# Side-chain replacements in a minibinder against a DUF6265 domain-containing protein

The starting design is a helical minibinder of 64 residues, modelled against a DUF6265 domain-containing protein from the Bacteroidota/Chlorobiota group. The target sequence may represent just one domain of that protein. The structures and binding effects described here, however plausible, are all predictions rather than measurements.

Target sequence: MKITVLILAGLLKALTVQAQSTGREKPVFSWESAQWLTGYWVGDGFGGVSEEIWAPAKDNTMMCMYRHIKDDKVTFYEFVHLTPEGMKLKHFNPDLTGWEEKDKFVTFPLLGITEDKIIFDGLEIWRKSGNEMDVTLTYNQNGQENKEVFHYRRRVLE

Starting binder: MSEEAKRLRKRIRKILETKNLPPNQRELLEDALKALDEGDVDFALMLLFIVTAIISAAEEDDDE

Predicted starting complex, target first:
Amino acid sequence: MKITVLILAGLLKALTVQAQSTGREKPVFSWESAQWLTGYWVGDGFGGVSEEIWAPAKDNTMMCMYRHIKDDKVTFYEFVHLTPEGMKLKHFNPDLTGWEEKDKFVTFPLLGITEDKIIFDGLEIWRKSGNEMDVTLTYNQNGQENKEVFHYRRRVLE
Amino acid sequence: MSEEAKRLRKRIRKILETKNLPPNQRELLEDALKALDEGDVDFALMLLFIVTAIISAAEEDDDE
Repeated sequence: MKITVLILAGLLKALTVQAQSTGREKPVFSWESAQWLTGYWVGDGFGGVSEEIWAPAKDNTMMCMYRHIKDDKVTFYEFVHLTPEGMKLKHFNPDLTGWEEKDKFVTFPLLGITEDKIIFDGLEIWRKSGNEMDVTLTYNQNGQENKEVFHYRRRVLE
Repeated sequence: MSEEAKRLRKRIRKILETKNLPPNQRELLEDALKALDEGDVDFALMLLFIVTAIISAAEEDDDE
């Protein structure tokens, strides 16, 4: 049973790659489909303000600085590393001491990408318009699926 | 204290009692308890979710 599930998951990844190379399906990762992230985004989250700054793609990666602000004080940072394989990130206190241990990070494997959505295992980014995106975090608690939605608007970085 | 805050406090205390956490992660959960004492349930929830994700990621990597 467990071995069968692993083989099927591997076949699903292979089929996705093959569909990309044949051109029959459009869930193919490309930086053209992710470049819209570039810029400065301000939204809500956990009773505070969330900010994301995404740099343009270079060296097959995009980097994001995230910070959470409450009562005009930074509560933590994230540095986010997006590749064709997915998103991984670390969390830091305002003094840059880390939350994860040296070689540990939180990950969201990539499941698919379209012009409007970047879909990971546990996180989805939805481009609602040129200046609006929603980030949905999905988690399991006591066998139940729960979601948090962060509503972002693009801002001019001044 | 709200019923949600009571549930979160209980869950955080259980993690602190049952997991062997690095000092910085333990401190974050203690900060979450302080946030609950101040009525800041959203901030406490944020800390709990992030630290729980970090704990889960570390446990998947620790197979021996």

Helix 3 of the binder supplies most of the interface. Its F43 lies against target H68, K70 and T75, its M46 against target F46, H68 and F76, and its I50 against target F76, H91 and W99. On the same helix, D42 touches target F46, F49 meets target Y139, and both L47 and I54 reach target W99.

Binder helix 2 meets the loop that carries W99. There N24 and Q25 hydrogen-bond to the backbone of target G98 and W99, respectively, and L28 rests on the tryptophan. Salt bridges flank helix 3, linking binder D40 to target K70 and binder D61 and D62 to target K104.

Every replacement below is in the binder, and each step starts from the best design so far.

## Step 1: Q25→N

Q25→N scores far below the starting design. The glutamine on helix 2 hydrogen-bonds to the backbone of target W99, whereas asparagine only grazes that residue. Both side chains end in an amide, but asparagine is one methylene shorter, so the likely problem is reach. Binder D61 gains some packing against target K104, which does not make up the difference, and Q25 stays.

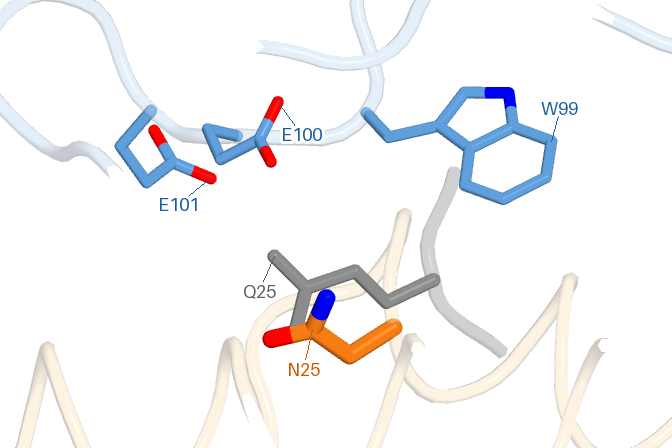
Q25→N beside target W99, E100 and E101, with the old side chain in gray, the new one in orange and target residues in blue. Dashes in these pictures mark polar contacts in a single prediction; some don't hold up in repeat predictions, and the text doesn't count them.

## Step 2: F49→L + I54→S

The calculation strongly disfavors F49→L + I54→S. Beforehand, these helix 3 residues cover separate patches, F49 on target Y139 and I54 on target W99 and E100. The variant cannot be placed reliably on the target, so its contacts are unknown. Putting a small polar serine beside the tryptophan plausibly costs hydrophobic packing, but its effect cannot be separated from that of the leucine. Neither replacement is kept.

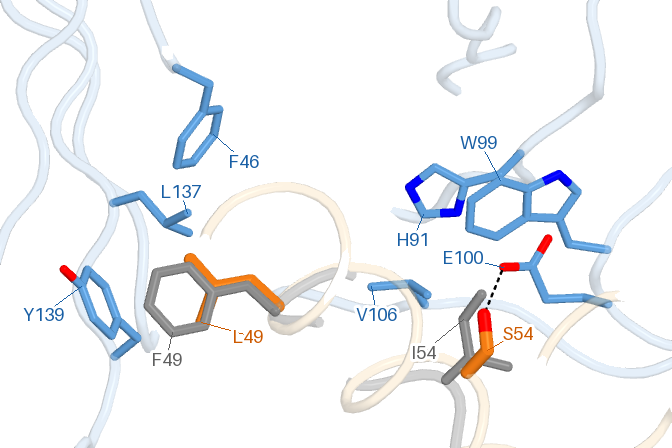
F49→L + I54→S, with target residues including W99, E100, L137 and Y139.

## Step 3: F43→Q + I54→F

F43→Q + I54→F is predicted to impair binding severely. Again, no dependable bound arrangement emerges. Glutamine removes the aromatic ring that lies against target H68, K70 and T75, while phenylalanine adds bulk where I54 fits against target W99 and E100. Lost packing, crowding or both could be responsible. The starting design remains the best design so far.

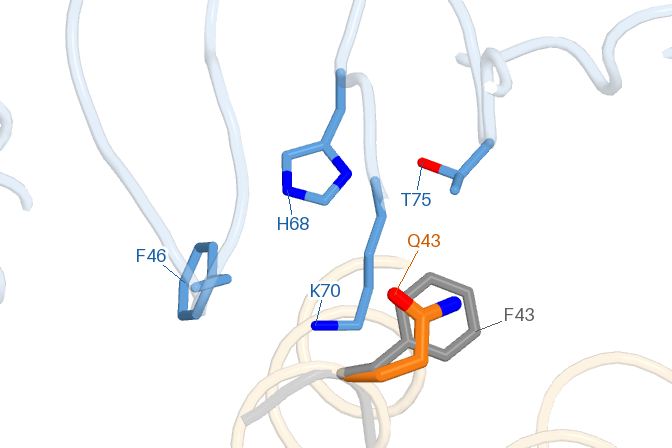
F43→Q near target F46, H68, K70 and T75, with the variant laid onto the earlier design's pose.

## Step 4: N24→Q

With N24→Q, the design scores about level with the start. The asparagine on helix 2 hydrogen-bonds to the backbone of target G98. The longer glutamine instead bonds to target N93 and leans on W99. This looks like an even trade between two ways of using an amide, and N24 is retained.

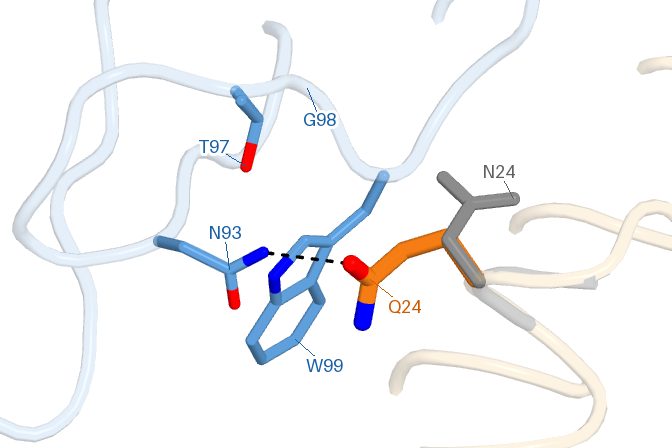
N24→Q near target N93, T97, G98 and W99, with the old binder laid onto the new pose.

## Step 5: K14→E

K14→E leaves predicted binding essentially unchanged. This helix 1 position has no lasting contact with the target as either lysine or glutamate, which probably explains why even a charge reversal matters so little. The lysine stays.

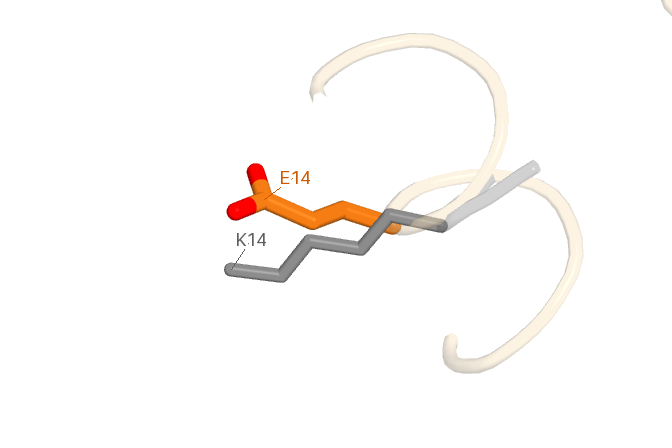
K14→E, with no target residue near enough to be drawn.

## Step 6: L28→V

L28→V is predicted to improve binding. Both side chains rest on target W99 from helix 2, while binder L47 loses its own contact with that tryptophan. The contacts alone do not explain the gain, although the shorter valine may let the target loop settle more comfortably against the helix. V28 is carried forward in the new best design so far.

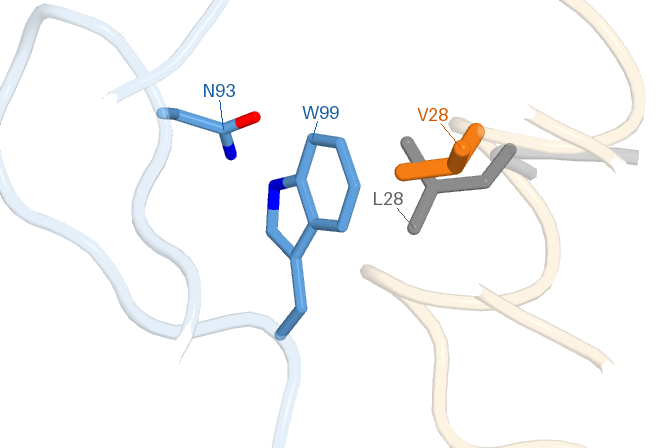
L28→V beside target N93 and W99.

## Step 7: N24→Q with V28 in place

Repeated on the V28 design, N24→Q is neither favored nor disfavored by the calculation. This time glutamine gives up the hydrogen bond to the backbone of target G98 and simply lies against that residue, and the binder shifts on the target. Together with step 4, this suggests that the G98 bond is dispensable when another contact takes its place. N24 again stays.

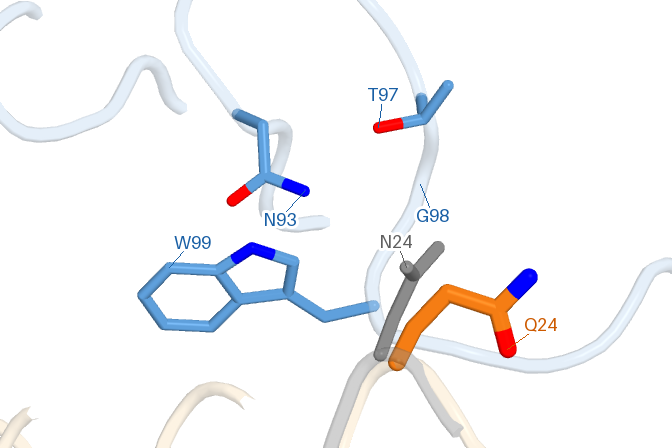
N24→Q alongside target N93, T97, G98 and W99.

## Step 8: D42→M + M46→L

The pair D42→M + M46→L scores above the best design so far. Methionine at binder position 42 keeps the contact with target F46 and also reaches target E148. Leucine at binder position 46 touches the same target residues as its predecessor: F46, H68 and F76. Nearby on helix 3, L45 now meets target Y139 and L47 meets target F76.

A flexible nonpolar chain should suit an aromatic neighbor better than aspartate does, and it removes a negative charge near target E148. Leucine, for its part, may fill its site with less conformational freedom to lose. Either could contribute, so the credit belongs to the pair, and both are carried forward.

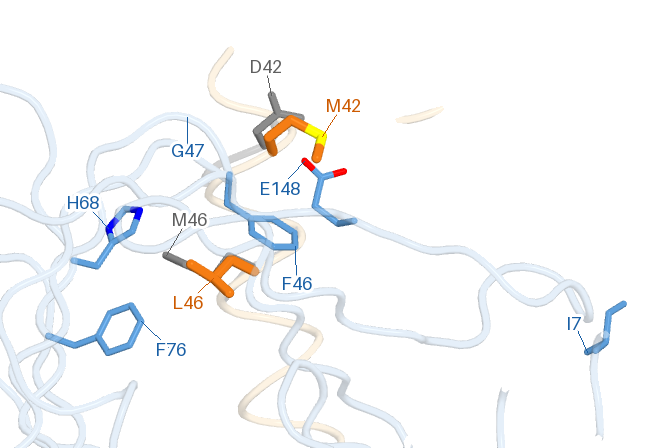
D42→M + M46→L, with target residues including F46, H68, F76 and E148.

## Step 9: D40→W

D40→W is heavily disfavored by the calculation. From the loop before helix 3, the aspartate both touches target K70 and forms a salt bridge with it. Tryptophan still lies against the lysine but cannot pair with its charge, and binder L47 also comes away from target F76. The site seems to need the carboxylate, or to have little room for a large ring. D40 is retained.

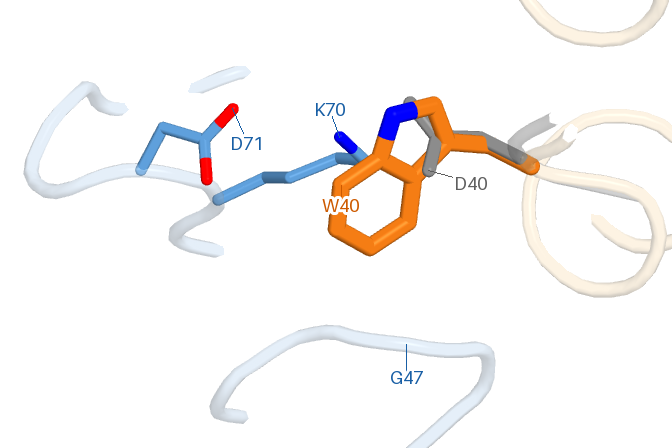
D40→W near target G47, K70 and D71.

## Step 10: R11→E

R11→E makes no appreciable difference to predicted binding. The arginine on helix 1 only brushes target N140 and Q141, whereas glutamate forms a hydrogen bond to Q141. A bond at the edge of an interface competes with water, which may be why this one brings no clear benefit. The replacement is not kept.

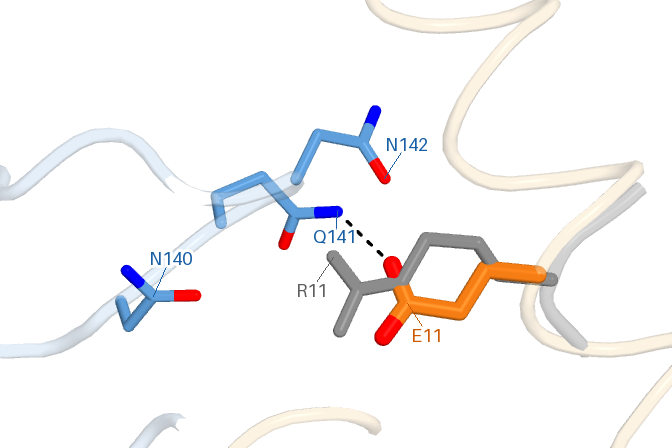
R11→E beside target N140, Q141 and N142.

## Step 11: F49→V

The calculation favors F49→V. In the best design so far, the phenylalanine touches target L137 and Y139, and valine keeps only Y139. Elsewhere, binder L47 regains target W99, while a backbone-to-backbone hydrogen bond between binder F43 and target F46 disappears.

With contacts both lost and gained, the cause is uncertain. One reading is that a compact side chain against Y139 lets helix 3 seat itself better overall. V49 is carried forward, joining V28, M42 and L46.

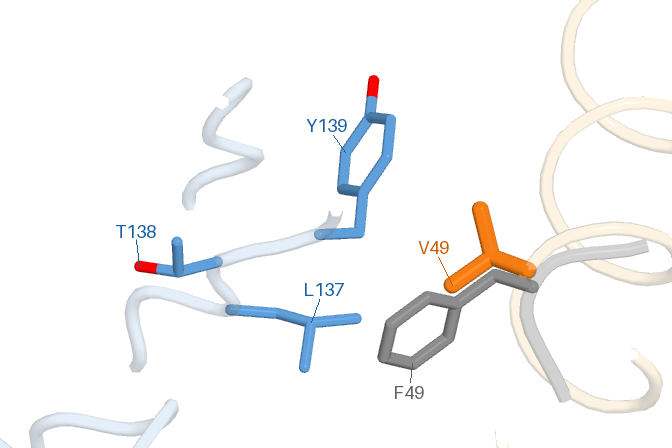
F49→V next to target L137, T138 and Y139.

## Step 12: R7→S

R7→S scores roughly the same as the best design so far. Arginine makes only glancing contact with target N142, and serine hydrogen-bonds to it. As in step 10, a new polar contact from helix 1 appears to add little, so R7 remains.

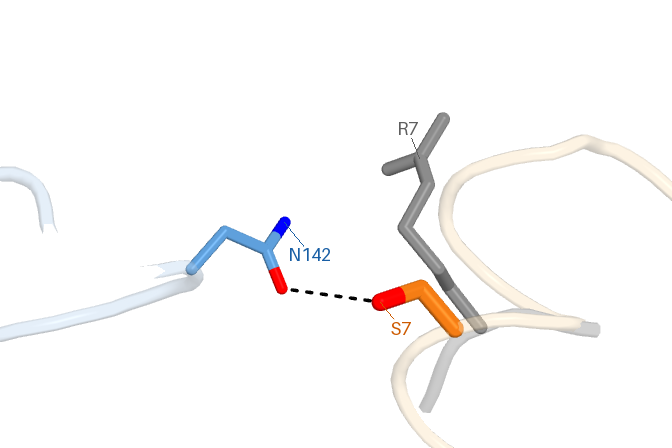
R7→S beside target N142.

## Step 13: E27→K

Predicted binding holds steady with E27→K. Although position 27 adjoins V28 on helix 2, neither glutamate nor lysine engages the target consistently. Binder L47 loses its contact with target W99 without evident cost, which suggests that this contact is not decisive by itself. E27 is retained.

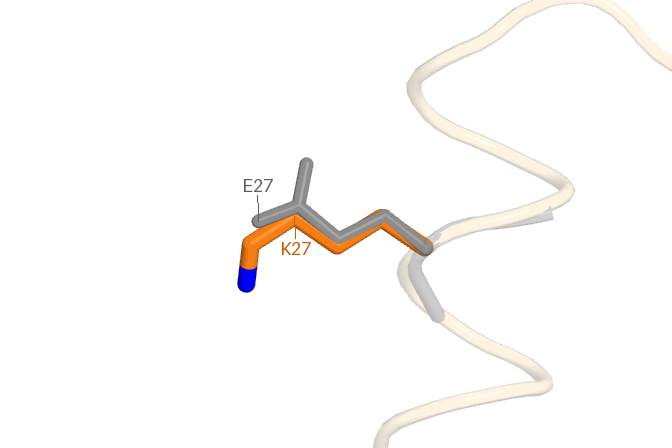
E27→K, with no target residue close enough to appear.

## Step 14: M42→F + L47→I

M42→F + L47→I scores far below the best design so far. Phenylalanine keeps the methionine's contact with target F46 and adds target G47. Isoleucine keeps target W99 but loses the leucine's contact with target F76. The salt bridge from binder D40 to target K70 also breaks, while one forms between binder D62 and target K104.

The rigid ring or the β-branched isoleucine might disturb how helix 3 sits, but this step cannot tell them apart. Notably, step 9 also loses both the K70 bridge and the contact from position 47 to F76, with a similarly large predicted penalty. Both replacements are dropped.

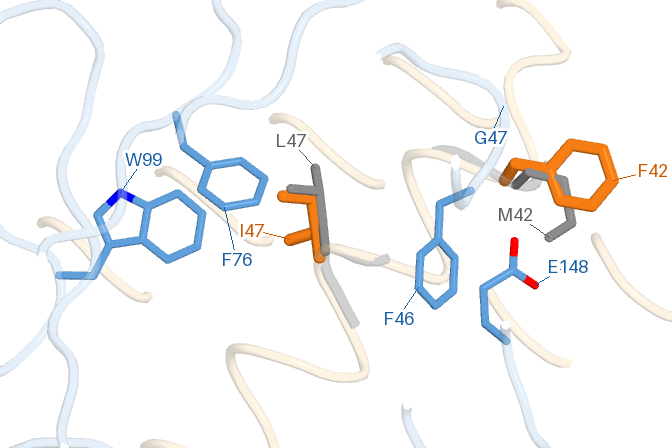
M42→F + L47→I among target F46, G47, F76, W99 and E148.

## Step 15: R11→M + E60→V

The calculation is largely indifferent to R11→M + E60→V. Methionine settles against target Q141, where arginine only skims N140, Q141 and N142, and binder R7 gains contact with target N142. Near the end of helix 3, valine loses the glutamate's contact with target M1. The effects may cancel or may both be small, and neither replacement is kept.

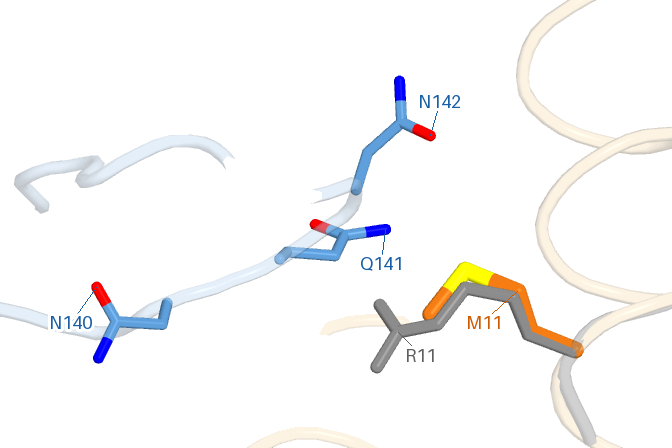
R11→M near target N140, Q141 and N142.

## Step 16: E4→K

E4→K scores on a par with the best design so far. The glutamate, early in helix 1, scarcely reaches target Q141, and lysine finds no stable partner. There seems to be little interaction to gain or lose here, and E4 stays.

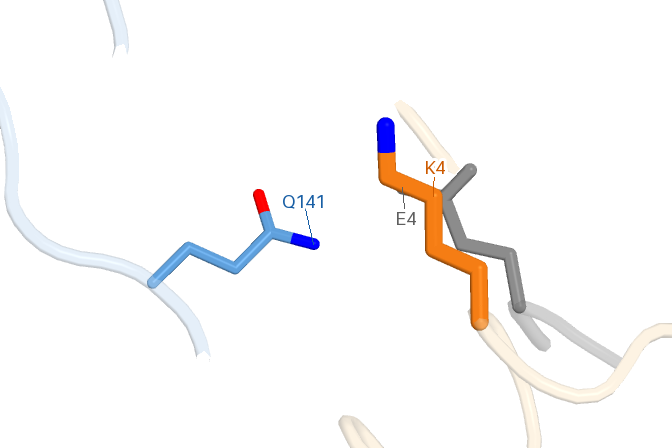
E4→K with target Q141.

## Step 17: M42→V

M42→V is predicted to impair binding. Valine still touches target F46, as methionine does, but binder L47 loses target W99. That loss is a weak explanation, since it also occurs in steps 6 and 13 without a penalty. Perhaps the short, branched valine covers the aromatic ring less well or is less suited to the start of this helix. M42 is retained.

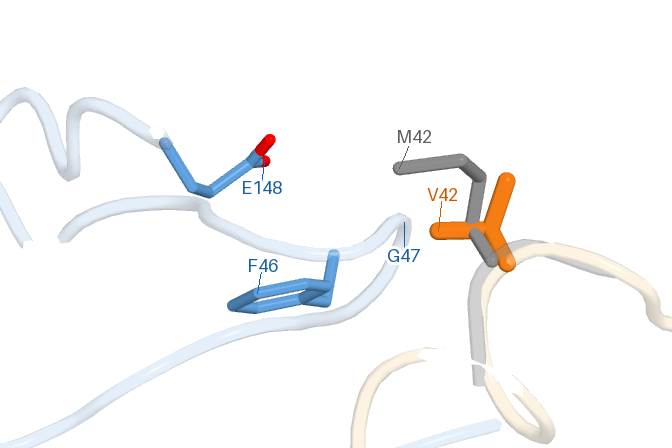
M42→V beside target F46, G47 and E148.

## The best design overall: L28→V + D42→M + M46→L + F49→V

The design reached in step 11 is the best overall. It scores far above the start, and its interface is predicted with confidence.

Final binder: MSEEAKRLRKRIRKILETKNLPPNQREVLEDALKALDEGDVMFALLLLVIVTAIISAAEEDDDE

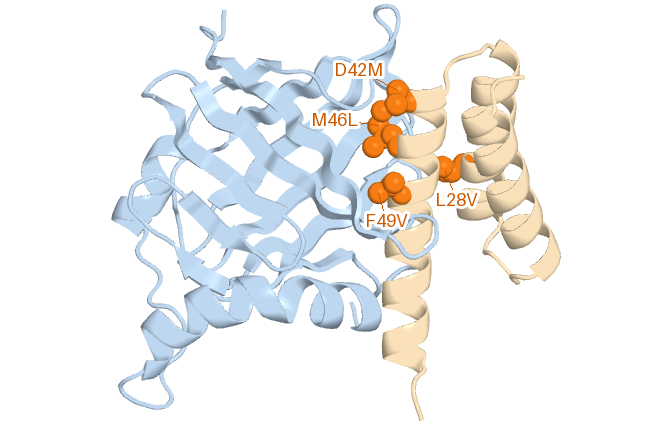
The whole final complex, with the target in pale blue, the binder in pale orange and the side chains that differ from the start as orange spheres.

## What this target wants from a binder

The predictions favor a nonpolar face on helix 3, laid across target F46, H68, F76, H91, W99 and Y139. They prefer flexible methionine at binder position 42 together with leucine at 46, and compact valines at 49 and, on helix 2, at 28. Binder F43, L45, L47, I50, A53 and I54 complete the hydrophobic surface, although none is tested on its own.

Around that surface, the calculation favors a glutamine at 25, long enough to reach the backbone of target W99, and an aspartate at 40 to pair with target K70. Binder D61 keeps an untested salt bridge to target K104, and position 24 accepts either amide. The replacements tried on helix 1 and at 27 offer no predicted gain, even when they add a hydrogen bond.

The predictions argue against shortening Q25 to asparagine, exchanging D40 for tryptophan or trimming M42 to valine. They also disfavor the pairs F49→L + I54→S, F43→Q + I54→F and M42→F + L47→I. Overall, they favor hydrophobic side chains sized to fit the target's aromatic surface, with the polar contacts of Q25 and D40 intact.